# Mutating a minibinder against dihydrodipicolinate reductase

The target is dihydrodipicolinate reductase from Alphaproteobacteria, possibly a single domain of it.

Target sequence: MIIQLAAALLLQSMATDTLVDNALLVSGPEGAYTVFFEEDGTYTTNVGVAGNWHVDGDQFCVERETGAANCQPLIADLAIGNSWTGQNANGDDVTFTLIARE

Starting minibinder: QSISELVRELLEAQAPVARRLGMSPEEFAEFASNIAESYRLRLARNLDNPAKRREIVVDVRYRRENAEKLLRRYLKARRRKGGGQ

In silico complex, binder last:
Amino acid sequence: MIIQLAAALLLQSMATDTLVDNALLVSGPEGAYTVFFEEDGTYTTNVGVAGNWHVDGDQFCVERETGAANCQPLIADLAIGNSWTGQNANGDDVTFTLIARE
Amino acid sequence: QSISELVRELLEAQAPVARRLGMSPEEFAEFASNIAESYRLRLARNLDNPAKRREIVVDVRYRRENAEKLLRRYLKARRRKGGGQ
Repeated sequence: MIIQLAAALLLQSMATDTLVDNALLVSGPEGAYTVFFEEDGTYTTNVGVAGNWHVDGDQFCVERETGAANCQPLIADLAIGNSWTGQNANGDDVTFTLIARE
Repeated sequence: QSISELVRELLEAQAPVARRLGMSPEEFAEFASNIAESYRLRLARNLDNPAKRREIVVDVRYRRENAEKLLRRYLKARRRKGGGQ
């Protein structure tokens, strides 16, 4: 139990480190764009959208500077090229893909 | 005033800031193109939704009014290399 809890907490920490060290391609009905997360809890995009992020338990939450917010489960074991579905702040289905920052 | 014109005004406000912050013309053209395409798709999706169109107007105006802050944030993020993997 304790070893499994410590491993889960470590995996959550590694997941956020992975998001900060790389970039997130978001593809949805309002187009595709790249999100850059920063260690200080901010994010920006290549389309000028910006805001903040934080972790709440096992949830990864983003908040636009204009007030829209969204949370979804933090995914462990992310690697470049991994893709998954979730929702944007409007509740639309989107596809997330982890990519290199370059 | 159309949203397309507001987006053009946003991009016109960003251009001198981008130059001061050291973006190449090519880098800014790509950034501006991404912004324009993103708004085009948002407008197309929300043609019959006045509330969403009002949200787009508020967003464009906020980004125009805060162009330097947002561009500095973007460039800082864009220039940071990945974590040594």

Every structure and binding call here came from prediction, and none was measured.

## I35→V + R42→E + A77→T + R78→Y

In the binder's second helix, I35 rested against the target's V47, while R42 lay against its E30 and near its R64. In the third helix, A77 and R78 touched the target's F36 and hydrogen-bonded to its R101 and E102, respectively.

With these mutations, predicted binding appeared diminished, and the starting design remained the parent. The candidate had no reliable docked position, so no single change could be blamed.

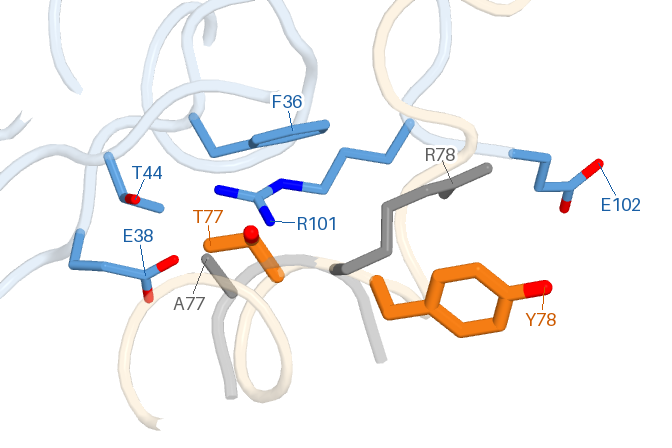
A77→T and R78→Y near the target's F36, R101 and E102, overlaid on the parent's pose, with old side chains gray, new ones orange and target residues blue. In every panel, a dashed line is a polar contact in that particular model; the text follows the consensus of the predictions, so the two can differ.

## R42→A + R80→E

This candidate changed R42 along with R80, in the binder's tail. R80 formed a salt bridge with the target's E38 and hydrogen-bonded to the backbone of its V20 and F37.

For this pair, predicted binding was lower, and the parent stayed. No convincing complex emerged. Glutamate cannot donate arginine's hydrogen bonds and might repel E38, though losing R42 could also have mattered.

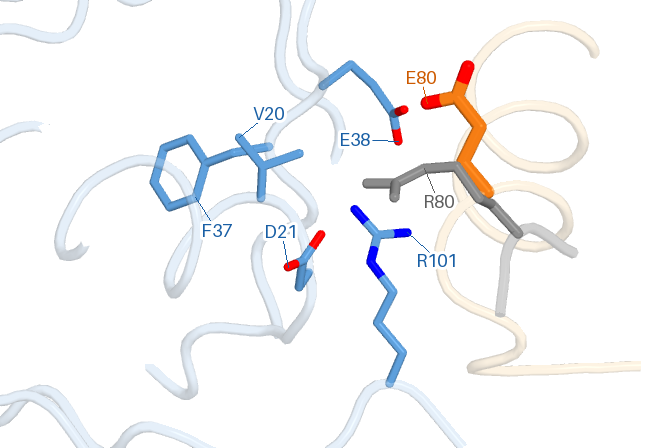
R80→E near the target's V20, F37 and E38, overlaid on the parent's pose.

## N34→Q + S38→T + L41→T + R80→M

Along the binder's second helix, N34 grazed the target's N46 and V47, S38 touched V47, and L41 touched E30. R80 again supplied the tail's polar contacts.

Modelled binding by this variant trailed that of the parent, and it was dropped. Its placement was uncertain. Methionine cannot form R80's salt bridge, but that was only one possible cause.

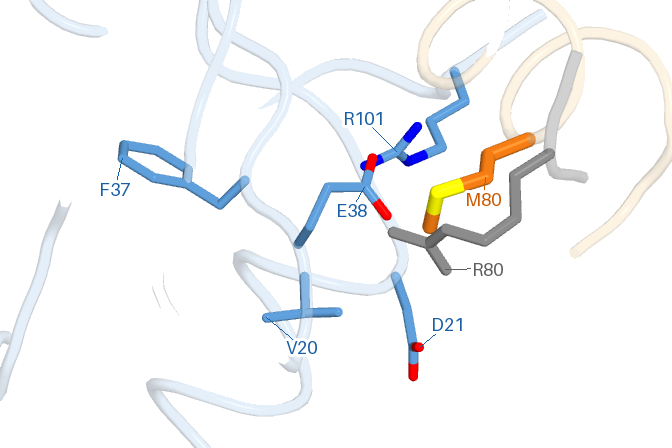
R80→M near the target's V20, F37 and E38, overlaid on the parent's pose.

## S38→Y

The binder's small, polar S38 sat against V47, in a target loop.

The thing to know about S38→Y is that it greatly strengthened the predicted interaction, making this candidate the parent. Tyrosine kept V47 and reached the target's Y33 and V49, while the binder's R63 gained a hydrogen bond to the target's G48 backbone. The ring probably covered a hydrophobic patch that serine was too small to reach.

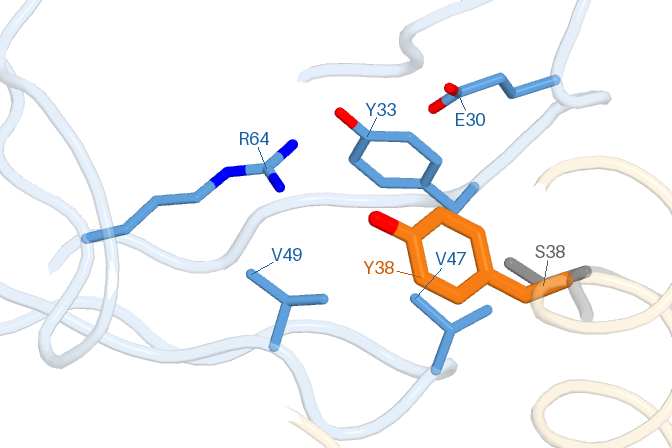
S38→Y beside the target's Y33, V47 and V49.

## R73→G

R73, in the binder's third helix, leaned on the target's T44 and formed a salt bridge with its E65.

In the presence of R73→G, modelled binding appeared sharply diminished, so the parent was kept. Glycine only brushed T44, and the salt bridge was gone. Losing both packing and charge pairing likely hurt, and glycine also tends to loosen a helix.

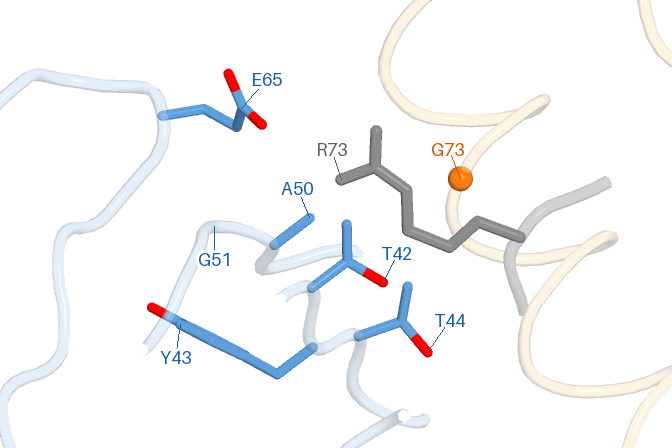
R73→G beside the target's T44 and E65.

## Y62→A

Also in the third helix, Y62 lay against the target's E65 and T66 and hydrogen-bonded to E65.

For Y62→A, predicted binding was much lower, and the mutation was discarded. The binder could not be placed with confidence. Alanine has neither ring nor hydroxyl, which suggests that tyrosine's bulk, its hydrogen bond or both mattered.

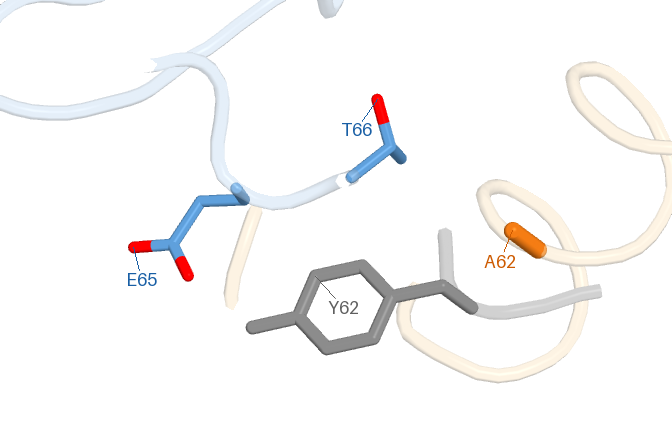
Y62→A beside the target's E65 and T66.

## Y38→G

The parent's Y38 spanned the target's Y33, V47 and V49.

Predicted binding by the glycine variant fell far behind that of the parent, which stayed. No dependable pose was found. Alongside the serine comparison, this suggested that the patch rewards a large side chain, though helix flexibility may have contributed.

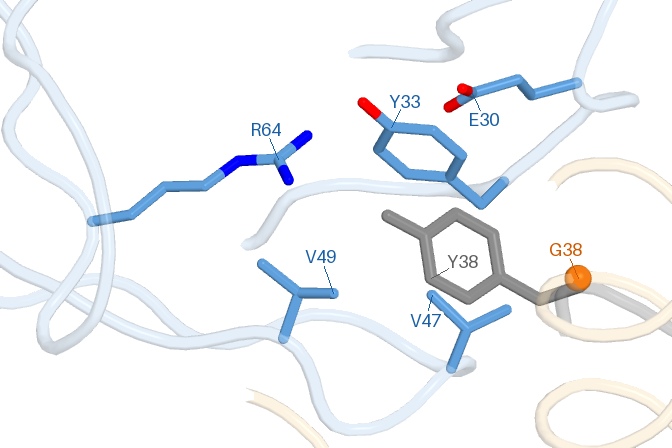
Y38→G near the target's Y33, V47 and V49, overlaid on the parent's pose.

## L41→Y + R42→Y + K52→Q + A77→P

The binder's L41 and R42 both touched the target's E30, with R42 now forming a salt bridge to it. In the third helix, K52 skimmed the target's N90, and A77 met its F36 and R101.

Together, these mutations greatly weakened the predicted interaction and were not kept. The docking was unreliable. Proline could have distorted the helix, or the tyrosines could have crowded E30, but neither effect was isolated.

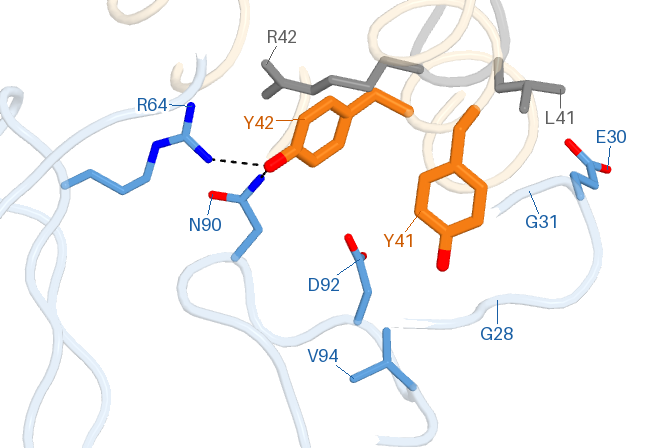
L41→Y and R42→Y near the target's E30, G31 and R64.

## R42→Y + R80→E

The binder's R42 paired with the target's E30, and its R80 with the target's E38.

With both replaced, modelled binding appeared heavily diminished, and the parent stood. There was no trustworthy complex to inspect. Giving up salt bridges at separate ends of the interface was a plausible cause.

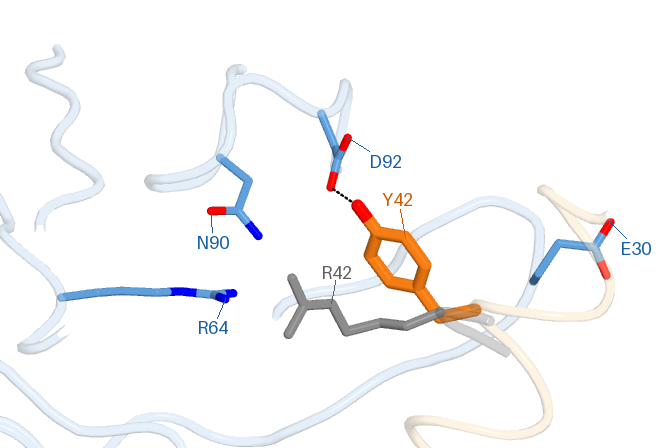
R42→Y near the target's E30 and R64.

## I35→Y + Y62→H + L70→K + R73→I

The binder's I35 touched the target's V47, and Y62 met its E65 and T66. L70, in the third helix, lightly contacted the target's G48 and A50, while R73 engaged its T44 and E65.

For this combination, predicted binding was far lower, and it was set aside. The pose was unresolved. Changing Y62 and R73 fitted their earlier sensitivity, although the other mutations may have shared the cost.

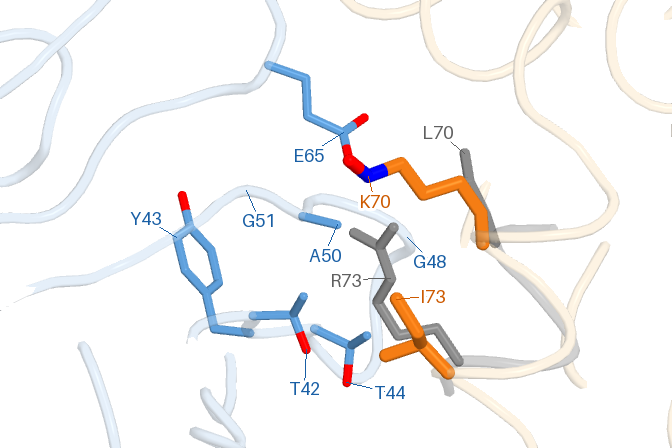
R73→I and L70→K near the target's T44, G48, A50 and E65.

## R78→K

Near the end of the binder's third helix, R78 lay against the target's F36 and hydrogen-bonded to its E102 backbone.

Computed binding by the lysine variant trailed that of the parent, so arginine stayed. Lysine made only glancing contact with either residue. Positive charge alone seemed insufficient, perhaps because arginine's longer side chain and flat tip suit an aromatic neighbor better.

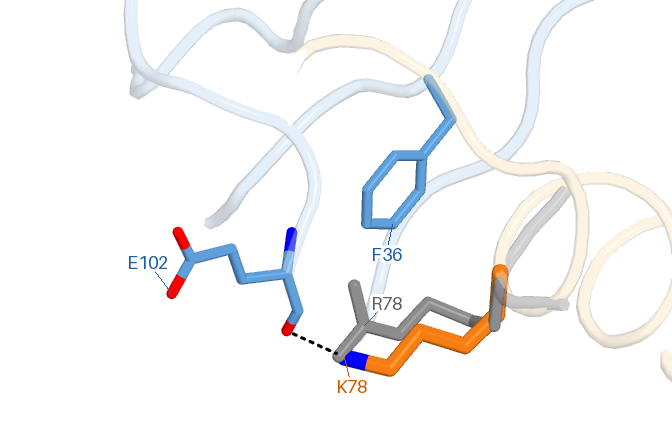
R78→K beside the target's F36 and E102.

## R45→Y

R45, in the binder's second helix, rested on P29 in a target loop.

By itself, R45→Y greatly weakened the predicted interaction, and the parent was retained. The candidate lacked a credible pose. The old contact with P29 did not explain so large a loss.

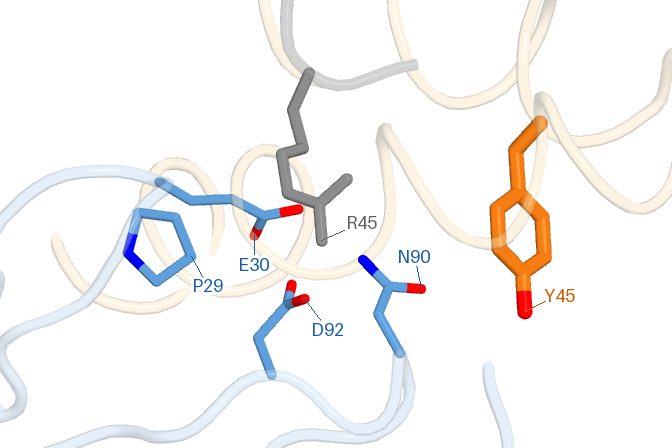
R45→Y near the target's P29, E30 and D92, overlaid on the parent's pose.

## R42→L + R63→L

The binder's R42 paired with the target's E30 but sat near its positively charged R64. R63, in the third helix, touched the target's G48 and hydrogen-bonded to the backbone of its V47 and G48.

In the presence of both leucines, predicted binding appeared enhanced, and this candidate became the parent. L42 still touched E30 and L63 still touched G48, without the old polar bonds. The binder's I35 now reached G48, V58 met the target's T66, and D59 formed a salt bridge with R64. Less repulsion near R64 or a snugger fit over G48 may have helped, but neither mutation was tested alone.

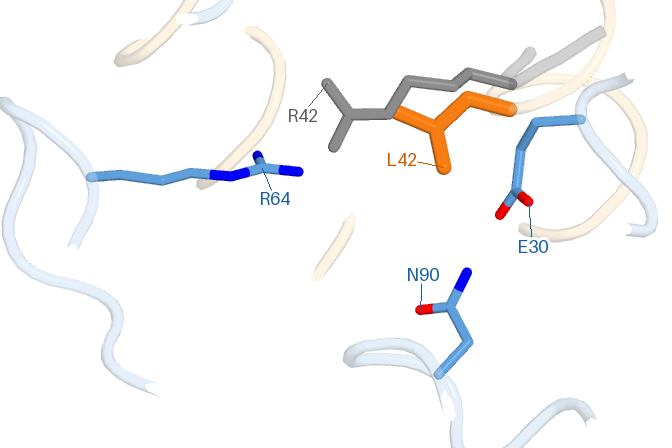
R42→L beside the target's E30 and R64.

## R78→Y

In this parent, the binder's R78 still lay against the target's F36.

For R78→Y, modelled binding was much lower, and arginine was kept. Tyrosine lost F36 and only grazed the target's E102. The binder's R73 and Y74 also came away from the target's T44, and I35 from its G48. The rigid ring apparently could not take arginine's place, and may have shifted the binder.

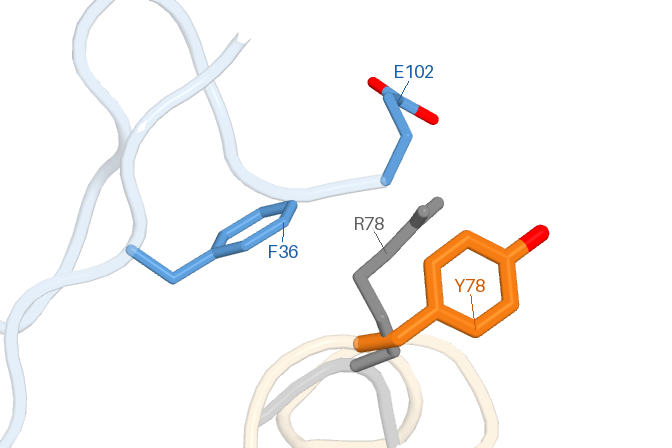
R78→Y beside the target's F36 and E102.

## K81→A

K81, in the binder's tail, touched the target's R101.

Predicted binding by the alanine variant resembled that of the parent, and the mutation was not carried forward. Alanine touched R101 and also the target's E102, suggesting that lysine's length and charge added little here.

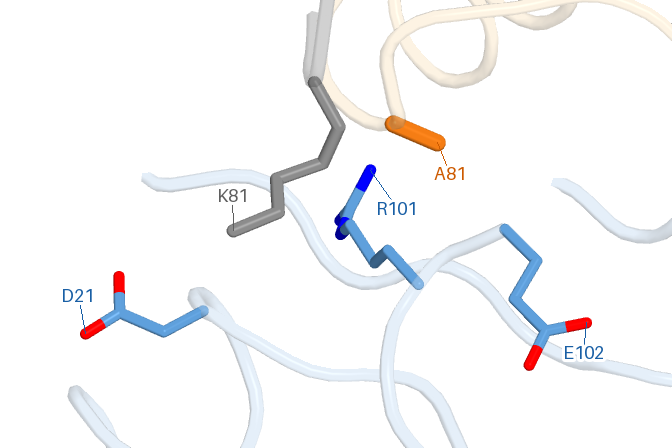
K81→A beside the target's R101 and E102.

## L10→A + L41→M + L42→R + R45→Y

L10, in the binder's first helix, had no lasting target contact. L41 and L42 touched the target's E30, while R45 touched its P29 and formed a salt bridge with its D92.

This combination strengthened the predicted interaction and was adopted. M41 met the target's G31, Y45 covered P29 and E30, and the restored R42 touched E30, again near R64. The binder's Y38 gained G31, its N46 hydrogen-bonded to E30, and its K69 paired with the target's E65. Meanwhile, the binder's F31 and I35 lost the target's G48, and Y38 lost V49.

The second helix seemed to have settled differently against the target's P29–G31 loop. R45→Y had fared badly alone in an earlier parent, so its effect probably depended on the surrounding mutations.

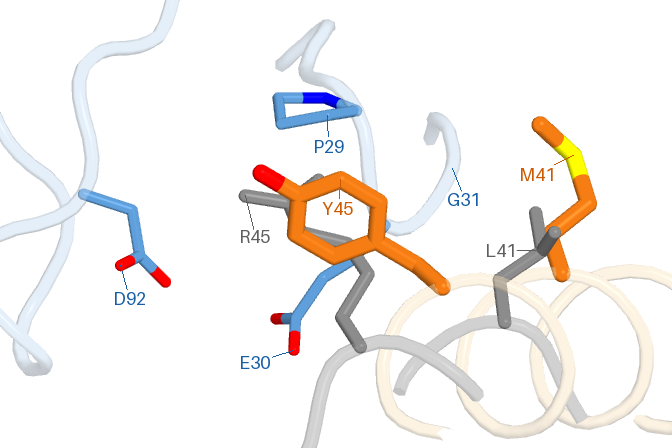
R45→Y and L41→M beside the target's P29, E30, G31 and D92.

## The resulting design

That last candidate was the best overall, with a confidently modelled interface and far better predicted binding than the start. It carried L10→A + S38→Y + L41→M + R45→Y + R63→L.

Final sequence: QSISELVREALEAQAPVARRLGMSPEEFAEFASNIAEYYRMRLAYNLDNPAKRREIVVDVRYLRENAEKLLRRYLKARRRKGGGQ

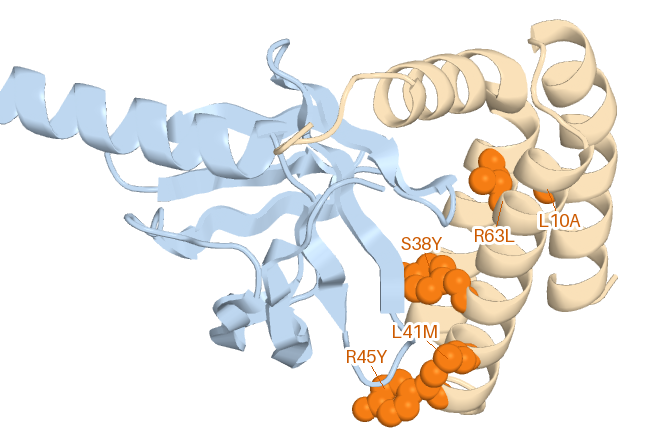
The whole final complex, with the target pale blue, the binder pale orange and side chains that differ from the start as orange spheres.

## What this target wants

The predictions favor a large aromatic side chain at binder position 38, against the target's Y33 and V47. They also favor tyrosine at 62 and arginine at 73, which meet the target around E65, and arginine at 78 against its F36. Single mutations supported each of these choices.

More tentatively, they favor keeping binder R80 for the target's E38 and nearby backbone, with leucine at 63 over the target's G48. Methionine at 41 and tyrosine at 45 suited the target's P29–G31 loop as part of a combination. Position 42 accommodated arginine or leucine, and 81 tolerated alanine.

The predictions argue against stripping the side chains from binder positions 38, 62 or 73, replacing R78 with lysine or tyrosine, or introducing Y45 without regard to the residues around it.